The target is a thiol:disulfide interchange protein, a member of a family that helps other proteins form or rearrange disulfide bonds. Its binding site spans two helical stretches, neighbouring strands and several loops, and mixes small and hydrophobic side chains with polar ones.

Target sequence: MLKKLLLALCIGGLSLSACAAENDAAPVAGPAVTPAAQQMVRQAIKSLAANVEVDSIEPAPMPGFYQVIAAGQMLYVSTDGKYAMHGDVLDLQSKRNLGDDAWARFRKAELAKVPASERIVFAPPNPKYTISVFTDVNCGFCRALHEHVAAFNKEGIAVEYLAWPREGVVTTAGRPTPTYTEMVSVWCAKDRKAAFTAAKEGRAPAPATCTNPVKDQFNLGVKLGVNGTPAIYGPDGRVLGGYVTPEQLLQALKQGG

The starting design is a helical minibinder of 63 residues: DIMTFEEFKQFLRDFVKKNDVPEDKARFLYDNAEELYYMYKEDRPLFQFFLLSFALEVIREKR

Predicted structure:
Amino acid sequence: MLKKLLLALCIGGLSLSACAAENDAAPVAGPAVTPAAQQMVRQAIKSLAANVEVDSIEPAPMPGFYQVIAAGQMLYVSTDGKYAMHGDVLDLQSKRNLGDDAWARFRKAELAKVPASERIVFAPPNPKYTISVFTDVNCGFCRALHEHVAAFNKEGIAVEYLAWPREGVVTTAGRPTPTYTEMVSVWCAKDRKAAFTAAKEGRAPAPATCTNPVKDQFNLGVKLGVNGTPAIYGPDGRVLGGYVTPEQLLQALKQGG
Amino acid sequence: DIMTFEEFKQFLRDFVKKNDVPEDKARFLYDNAEELYYMYKEDRPLFQFFLLSFALEVIREKR
């Protein structure tokens, strides 16, 4: 207690300061996104590449920046609109990429807009978890994942597939790509689940066309940062991986994925 | 509004000028203008991803 008395003697000018100085600092983030800030960020991105649309603007996880998703990419735009950073921002304590939370929020919000009727759904009766999978029916890892779908369902996991033909939608000649055409036939089949499984097993679907979501789902995947298949997202929009086993997937989902 | 192919080629020339795109990279854009135009028309998000990536790469290489 003698050391406490010496601290009390510093009270002359500092005791009031010590009592006032015990406020914990709040985590510091970038500023609120006002309409003026949105306009400034959109102009900043257009100055890099005209015709590029901004998909998400949030306060960055550090001061002085906005965290921006545009064209399937993350950028950080300074509050004065003069500077942009492209790359990862790592938290040095946690070793986490600080962009991952913003990606998860964006993916969750966008995936929520896609009706179940536009997906190909393999689900148990009362699922504990739902995953979203961007898939290509000709991809080897996508086929290997689908071989586990019954095991995922047994563990209470609903698997909801979205179309992502890796070849894209059109060739250089403006014709539909073979995989896009095949996936349209799957989505337009009378029994989409049966046609989808058959295609994953290497059996070509009967040719079919209709009003279908395949192009829109491909384009959605590009906006969400999909660059390969399978791309697996949890209910919170976090990346769960490419190919995973049932045990790996369940572990990731239990950890908040 | 969707650009015509002639308007799109002008857009590429304007982009090259605005970003001071080096001759070899500008030639790549011009040599592939028809493929990029189909991407722009049919896969707009993919075109936007390409264009932003290209602009950022040009900036990095200027040092």

Nothing here was tested at the bench: all structures and all changes in binding are computed.

The binder's first helix lies against target Ser47, Ala49, Ala50 and Asn51, and its second against the target loop around Thr172. After a short loop, the third helix runs from target Phe218 and Val222, past Gln73, to His86. Each candidate is made from the running best, initially the starting design, and compared with it. Edits always refer to binder residues.

The first candidate changes Leu52 to Ser and Ile59 to Gln. It is predicted to bind far worse and is dropped. Leu52, on the third helix, sits among target Leu48, Val52, Ala70 and Gln73, while Ile59 only grazes target Leu48. The edited binder has no reliable placement on the target. Putting a small polar serine in a largely hydrophobic patch is the likelier cause, though the edits are not tested separately.

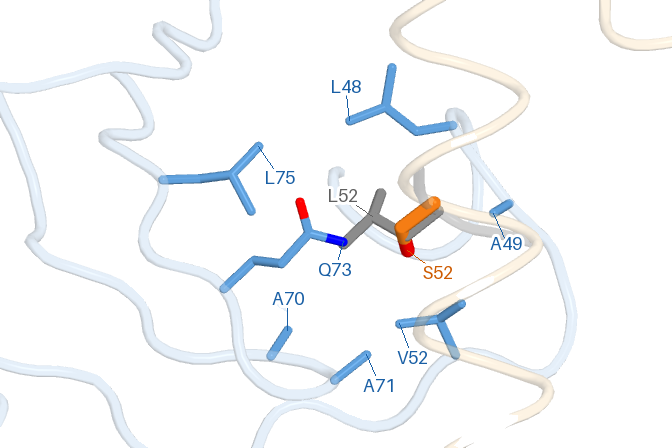
Leu52 to Ser, overlaid on the earlier design's pose near target Leu48, Val52, Ala70 and Gln73, with the old side chain gray, the new one orange and target residues blue. Each close-up shows one of several predicted models, with close polar atoms joined by dashes; the text counts only contacts that most of the models share.

Next, Arg60 goes to Glu. Predicted binding is essentially unchanged, so the running best stays. Arg60, late in the third helix, hydrogen-bonds to target His86, whereas glutamate finds no lasting partner. Binder Leu46 also loses touch with target Val222. In this setting, the bond to His86 appears dispensable.

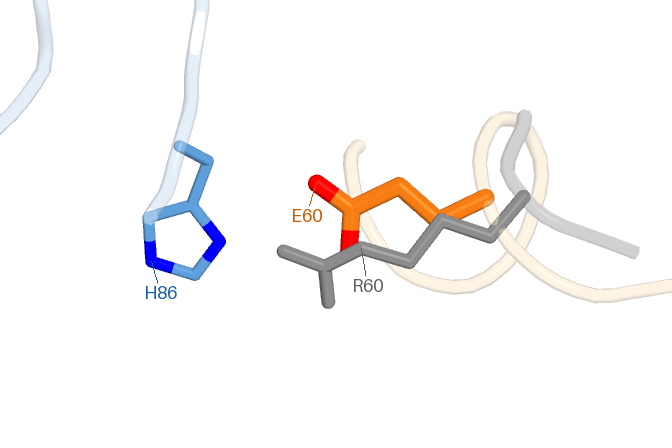
Arg60 to Glu, beside target His86.

With Leu52 to Phe, computed binding goes down, and the edit is discarded. Leucine's contacts around target Leu48 and Val52 give way to an uncertain binding mode. Since phenylalanine is also hydrophobic, this patch probably selects for size and shape as well, and a rigid ring may not fit it.

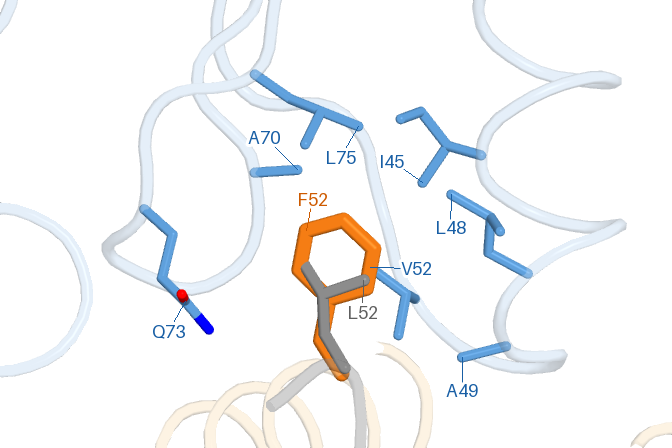
Leu52 to Phe, among target Leu48, Val52, Ala70 and Gln73.

Changing Phe49 to Leu leaves predicted binding about the same, and the edit is not kept. Phe49, on the third helix, rests against target Ala71, Gly72 and Gln73, and its backbone hydrogen-bonds to Gln73. Leucine still meets Ala71 and Gln73 and reaches target Val222, but gives up Gly72 and the hydrogen bond. Binder Leu46 and Leu56 lose contact with target Val222 and Leu75, respectively. An aromatic ring does not seem necessary here.

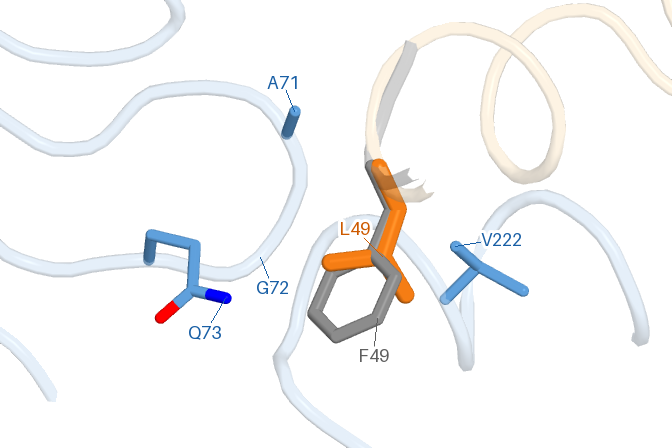
Phe49 to Leu, with target Ala71, Gly72, Gln73 and Val222.

The next candidate pairs Leu46 to Tyr with Gln48 to Tyr. The modelled interface deteriorates, and neither edit is retained. Both lie early in the third helix. Tyr46 keeps leucine's partners, target Phe218 and Val222. Tyr48 stays against target Asn51 and Val52 and hydrogen-bonds to Asn51, though no longer to its backbone as glutamine does. Elsewhere, some hydrogen bonds form, but the salt bridge from binder Glu42 to target Lys215 disappears. The bulky rings may shift how the binder sits, but neither can be blamed individually.

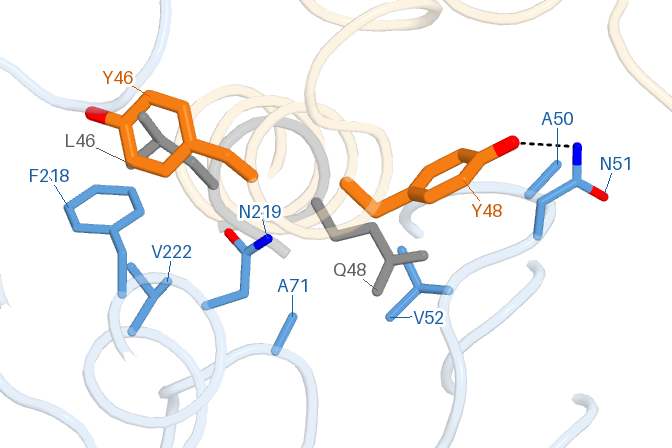
Leu46 to Tyr and Gln48 to Tyr, with target Asn51, Val52, Phe218 and Val222.

Tyr38 to Met, together with Leu46 to Gln, makes little difference to computed binding, and the running best stands. Tyr38, on the second helix, covers target Ala173 and Gly174; methionine touches only Gly174. Gln46 still lies against target Phe218 and Val222. Glutamine's methylene groups may stand in for part of leucine's surface, which would explain how a polar residue is tolerated there.

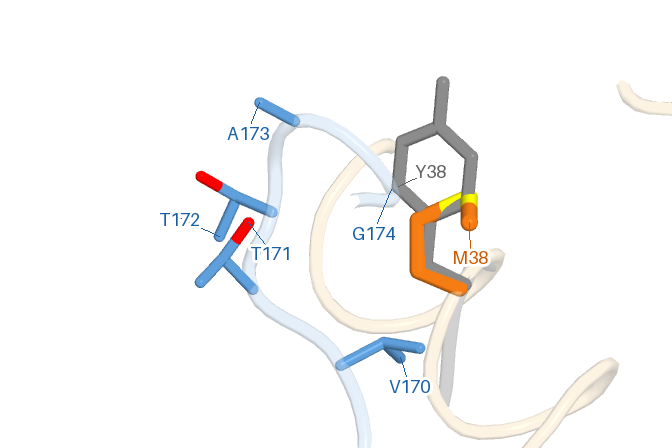
Tyr38 to Met, beside the target loop from Val170 to Gly174.

When Leu56 becomes Gln, the binder is predicted to bind far more weakly, so leucine stays. Leu56 nestles against target Leu75 and His86, one helical turn beyond binder Leu52. With glutamine, the complex has no dependable arrangement. The swap that passed at position 46 is costly here, probably because this spot needs a nonpolar side chain: burying an amide without hydrogen-bond partners is unfavorable.

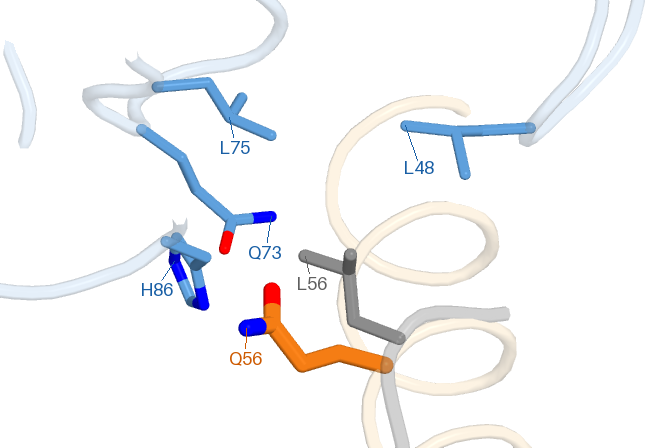
Leu56 to Gln, overlaid on the earlier design's pose near target Leu48, Gln73, Leu75 and His86.

Pro45 to Ile comes next. It is predicted to bind better and becomes the running best. At the start of the third helix, both residues touch target Asn219, Val222 and Lys223. The differences arise nearby: binder Arg44 forms a salt bridge with target Glu53, binder Gln48 hydrogen-bonds to the backbone of that glutamate, and binder Phe49 reaches target Val222. Replacing the rigid proline may let this end of the helix settle differently.

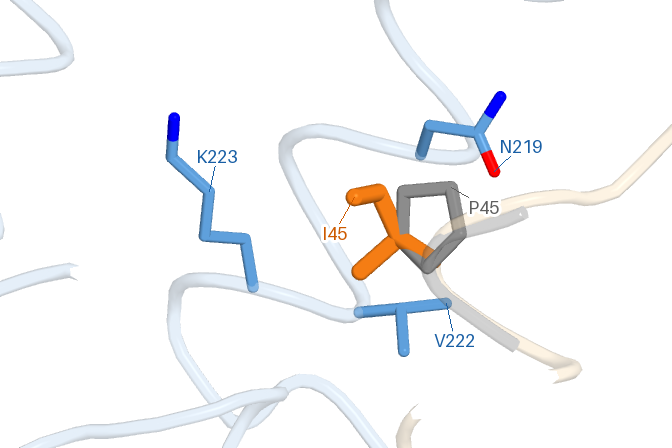
Pro45 to Ile, against target Asn219, Val222 and Lys223.

The following candidate combines Gln48 to Tyr with Leu51 to Trp. Predicted binding is reduced, and both are dropped. Tyr48 remains against target Asn51 and Val52 but lacks glutamine's hydrogen bonds to the backbone of target Asn51 and Glu53. Trp51, on the third helix, keeps leucine's contact with target Ala49 and adds a hydrogen bond to the backbone of target Ala50. Meanwhile, binder Phe15 and Lys18 lose their contacts with target Ala49 and Ser47, and the Arg44 salt bridge to target Glu53 breaks. Tyr48 has now appeared twice with a lower prediction, which suggests that glutamine suits the exposed target backbone better, although tyrosine is never tested alone.

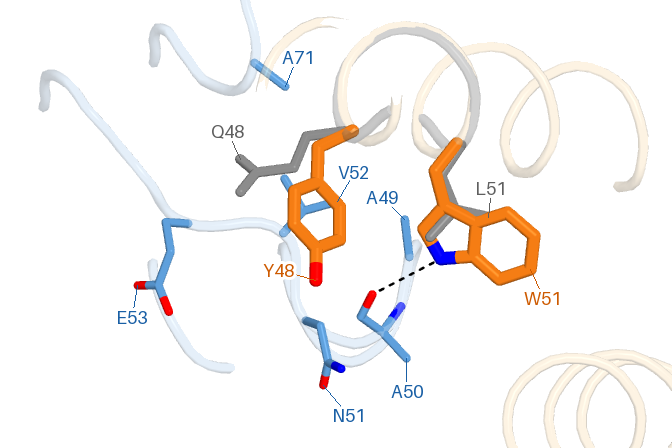
Gln48 to Tyr and Leu51 to Trp, along target Ala49 to Glu53.

With Phe49 to Arg and Leu51 to Val, computed binding holds about level, and the running best is unchanged. Arg49 keeps contact with target Ala71 and Val222, leaves Gln73, and hydrogen-bonds to the backbone of target Val226. Val51 touches target Val52 as well as Ala49. Position 49 apparently accepts even a charge, perhaps because arginine's long stem supplies packing while its tip finds a polar partner.

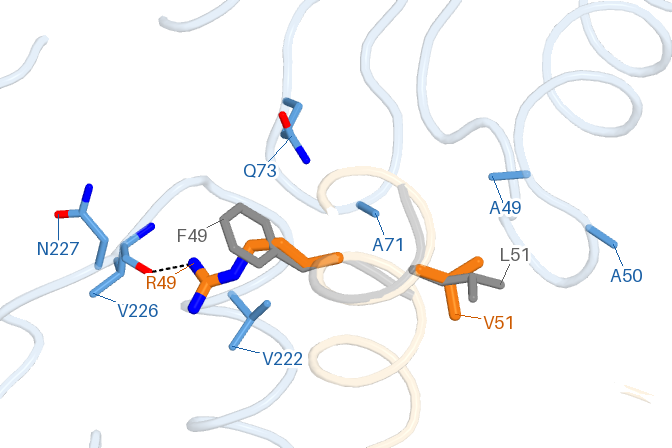
Phe49 to Arg and Leu51 to Val, with target Ala49, Ala71, Gln73, Val222 and Val226.

Arg60 to Gln is predicted to bind worse and is set aside. Glutamine makes no stable contact in place of arginine's bond to target His86. Binder Asp43 also loses a hydrogen bond to the backbone of target Val169, while binder Leu52 gains contact with target Leu75. Glutamate gave up His86 without penalty in the starting design, so that bond alone cannot explain the difference.

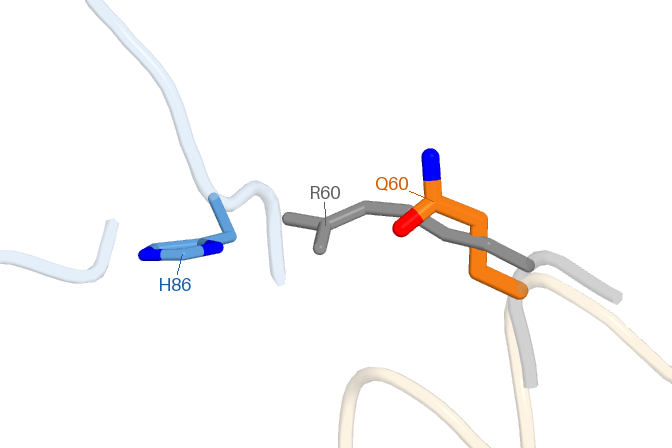
Arg60 to Gln, beside target His86.

After Asp43 to Gln, computed binding goes up, and this candidate takes over as the running best. Position 43 lies in the loop between the binder's second and third helices. Aspartate touches only target Val169 and hydrogen-bonds to its backbone. Glutamine keeps both interactions and also reaches target Gly168, Val170 and Phe218. A longer, uncharged side chain plausibly suits this hydrophobic corner better than a short carboxylate. Nearby, binder Phe49 trades its contact with target Val222 for a hydrogen bond from its own backbone to target Gln73.

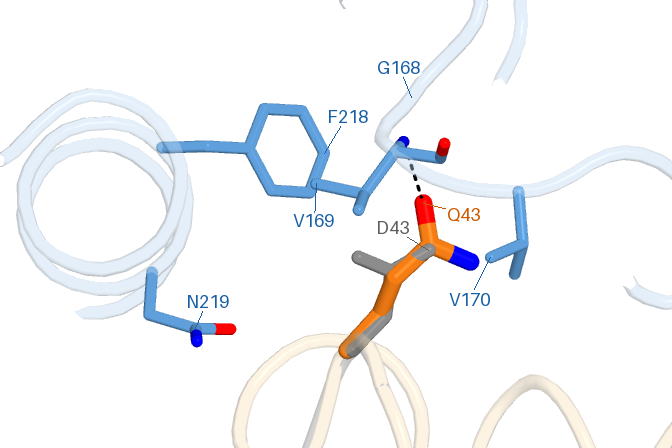
Asp43 to Gln, with target Gly168, Val169, Val170 and Phe218.

Another candidate changes Leu46 to Ala and Ser53 to Ala. The modelled interface deteriorates sharply, and it is discarded. Where leucine rests on target Phe218, Ala46 only brushes Phe218, Asn219 and Val222. Ala53, midway along the third helix, lacks the hydroxyl with which serine hydrogen-bonds to target Gln73. Lost packing, the lost bond or both could be responsible.

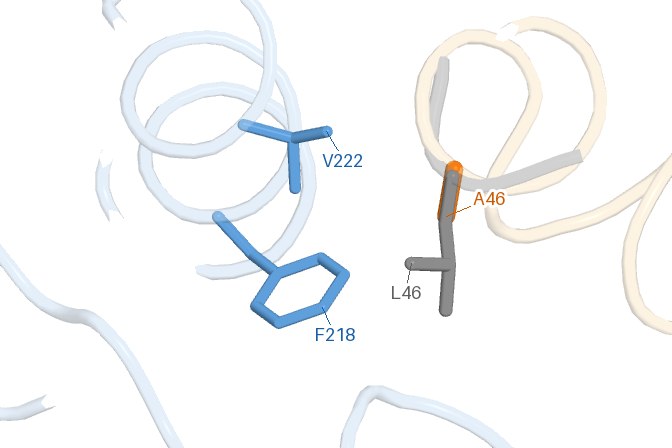
Leu46 to Ala, facing target Phe218 and Val222.

Leu52 to Val is then tried with Leu56 to Glu. Computed binding falls steeply, so both leucines remain. Leu52 lies against target Leu48, Val52 and Gln73, and Leu56 against target Leu75 and His86; once they are replaced, the binder's position becomes uncertain. Valine is shorter and less suited to a helix, and glutamate brings charge to a spot that already disfavored glutamine. Either could account for the result.

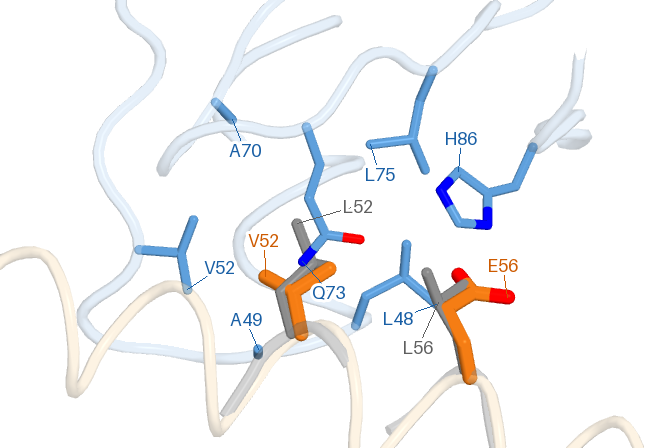
Leu52 to Val and Leu56 to Glu, overlaid on the earlier design's pose near target Leu48, Val52, Gln73, Leu75 and His86.

The next candidate returns Ile45 to Pro and changes Phe49 to Asn. It is predicted to bind more tightly, and both edits enter the running best. Pro45 meets the same target residues as isoleucine: Asn219, Val222 and Lys223. Asn49 gives up packing against target Gly72 and Gln73, but touches target Ala71 and hydrogen-bonds to its backbone, while its own backbone stays bonded to Gln73. The links from binder Arg44 and Gln48 to target Glu53 are lost, as is binder Leu51's contact with target Ala49. A compact amide may be a good match for the backbone at Ala71, but the gain belongs to the pair. It also shows that an edit adopted earlier need not be permanent.

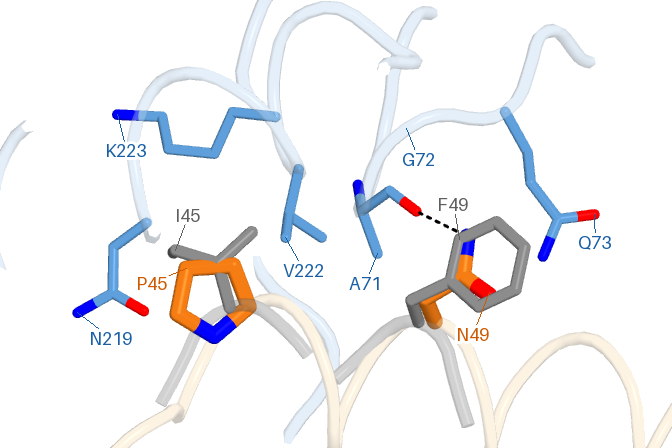
Ile45 to Pro and Phe49 to Asn, with target Ala71, Gly72, Gln73, Asn219, Val222 and Lys223.

Tyr38 to His leaves predicted binding much as it was and is not adopted. The smaller ring covers target Ala173 and Gly174 just as tyrosine does. Together with the methionine result, this suggests that the target loop asks for little chemical specificity here.

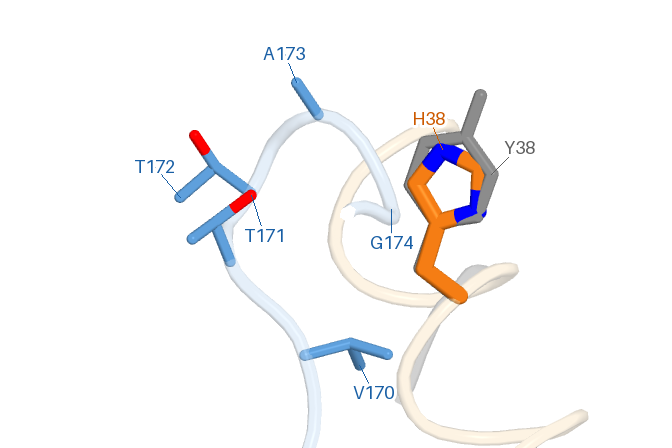
Tyr38 to His, near target Ala173 and Gly174.

With Arg60 to Phe, predicted binding is reduced, and arginine is kept. The ring makes no persistent target contact, and the bond to target His86 is gone. Binder Leu51 and Leu56 regain contact with target Ala49 and Leu75, evidently without compensating. None of the replacements engages His86, but the contacts do not explain why only glutamate was tolerated.

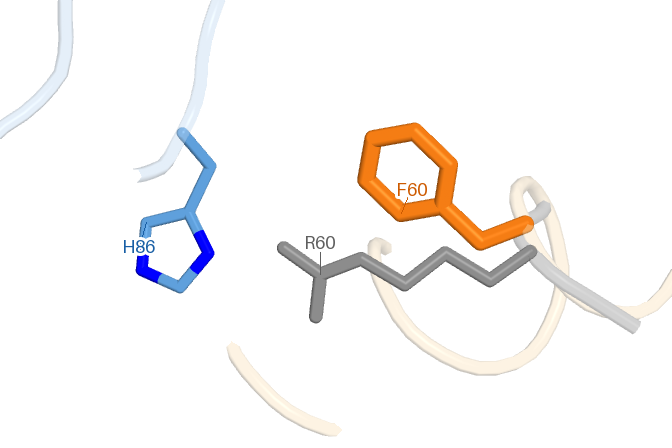
Arg60 to Phe, beside target His86.

A further candidate joins Glu35 to Ala with Tyr38 to His. Predicted binding is improved, making this the running best. Ala35, on the second helix, touches target Thr172 as glutamate does, and His38 again covers target Ala173 and Gly174. Since His38 alone made no appreciable difference to the same parent, the gain points to Ala35, by itself or in concert with histidine. The contacts do not reveal why, though alanine favors a helix and removes a charge that had no salt-bridge partner on the target.

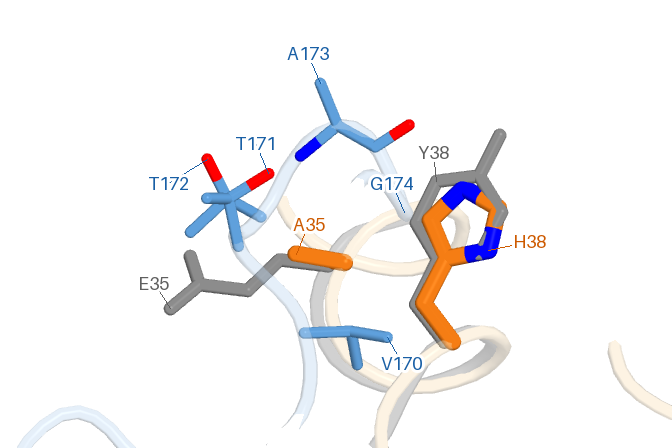
Glu35 to Ala and Tyr38 to His, along the target loop from Val170 to Gly174.

That candidate is the best overall. It carries Glu35 to Ala, Tyr38 to His, Asp43 to Gln and Phe49 to Asn, with the original proline back at position 45. It is predicted to bind far better than the starting design, and its interface is modelled with confidence.

Final sequence: DIMTFEEFKQFLRDFVKKNDVPEDKARFLYDNAEALYHMYKEQRPLFQNFLLSFALEVIREKR

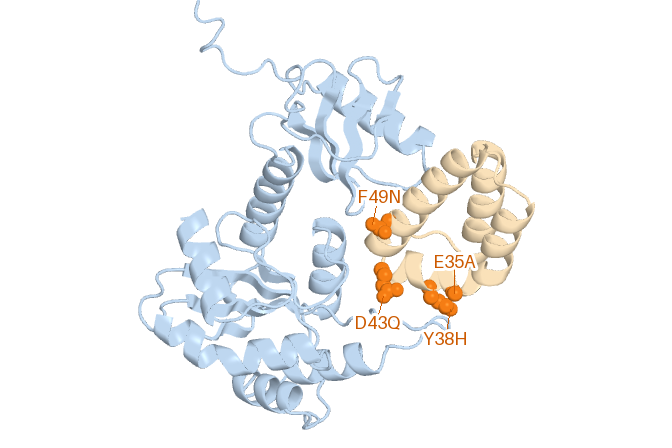
The whole final complex, with the target pale blue, the binder pale orange and the side chains that differ from the start shown as orange spheres.

For this target, the predictions favor a third helix anchored by leucines at binder positions 52 and 56, facing the surface around target Leu48, Gln73 and His86. Phenylalanine at 52 and glutamine at 56 are each disfavored, as are the combinations that shrink 52. Position 46 appears to need enough side chain to reach target Phe218 and Val222, with leucine or glutamine serving. Trimming it to alanine while also removing the Ser53 hydroxyl is strongly disfavored.

Around that core, the predictions favor neutral amides that hydrogen-bond to the target's backbone: binder Gln43 to Val169, binder Gln48 to Asn51, and binder Asn49, accompanied by Pro45, to Ala71. Beside the target's Thr172 loop, they favor alanine at binder position 35 with histidine at the otherwise permissive position 38. Arginine is the safest choice at 60, and pairs of bulky aromatic edits involving position 48 are best avoided.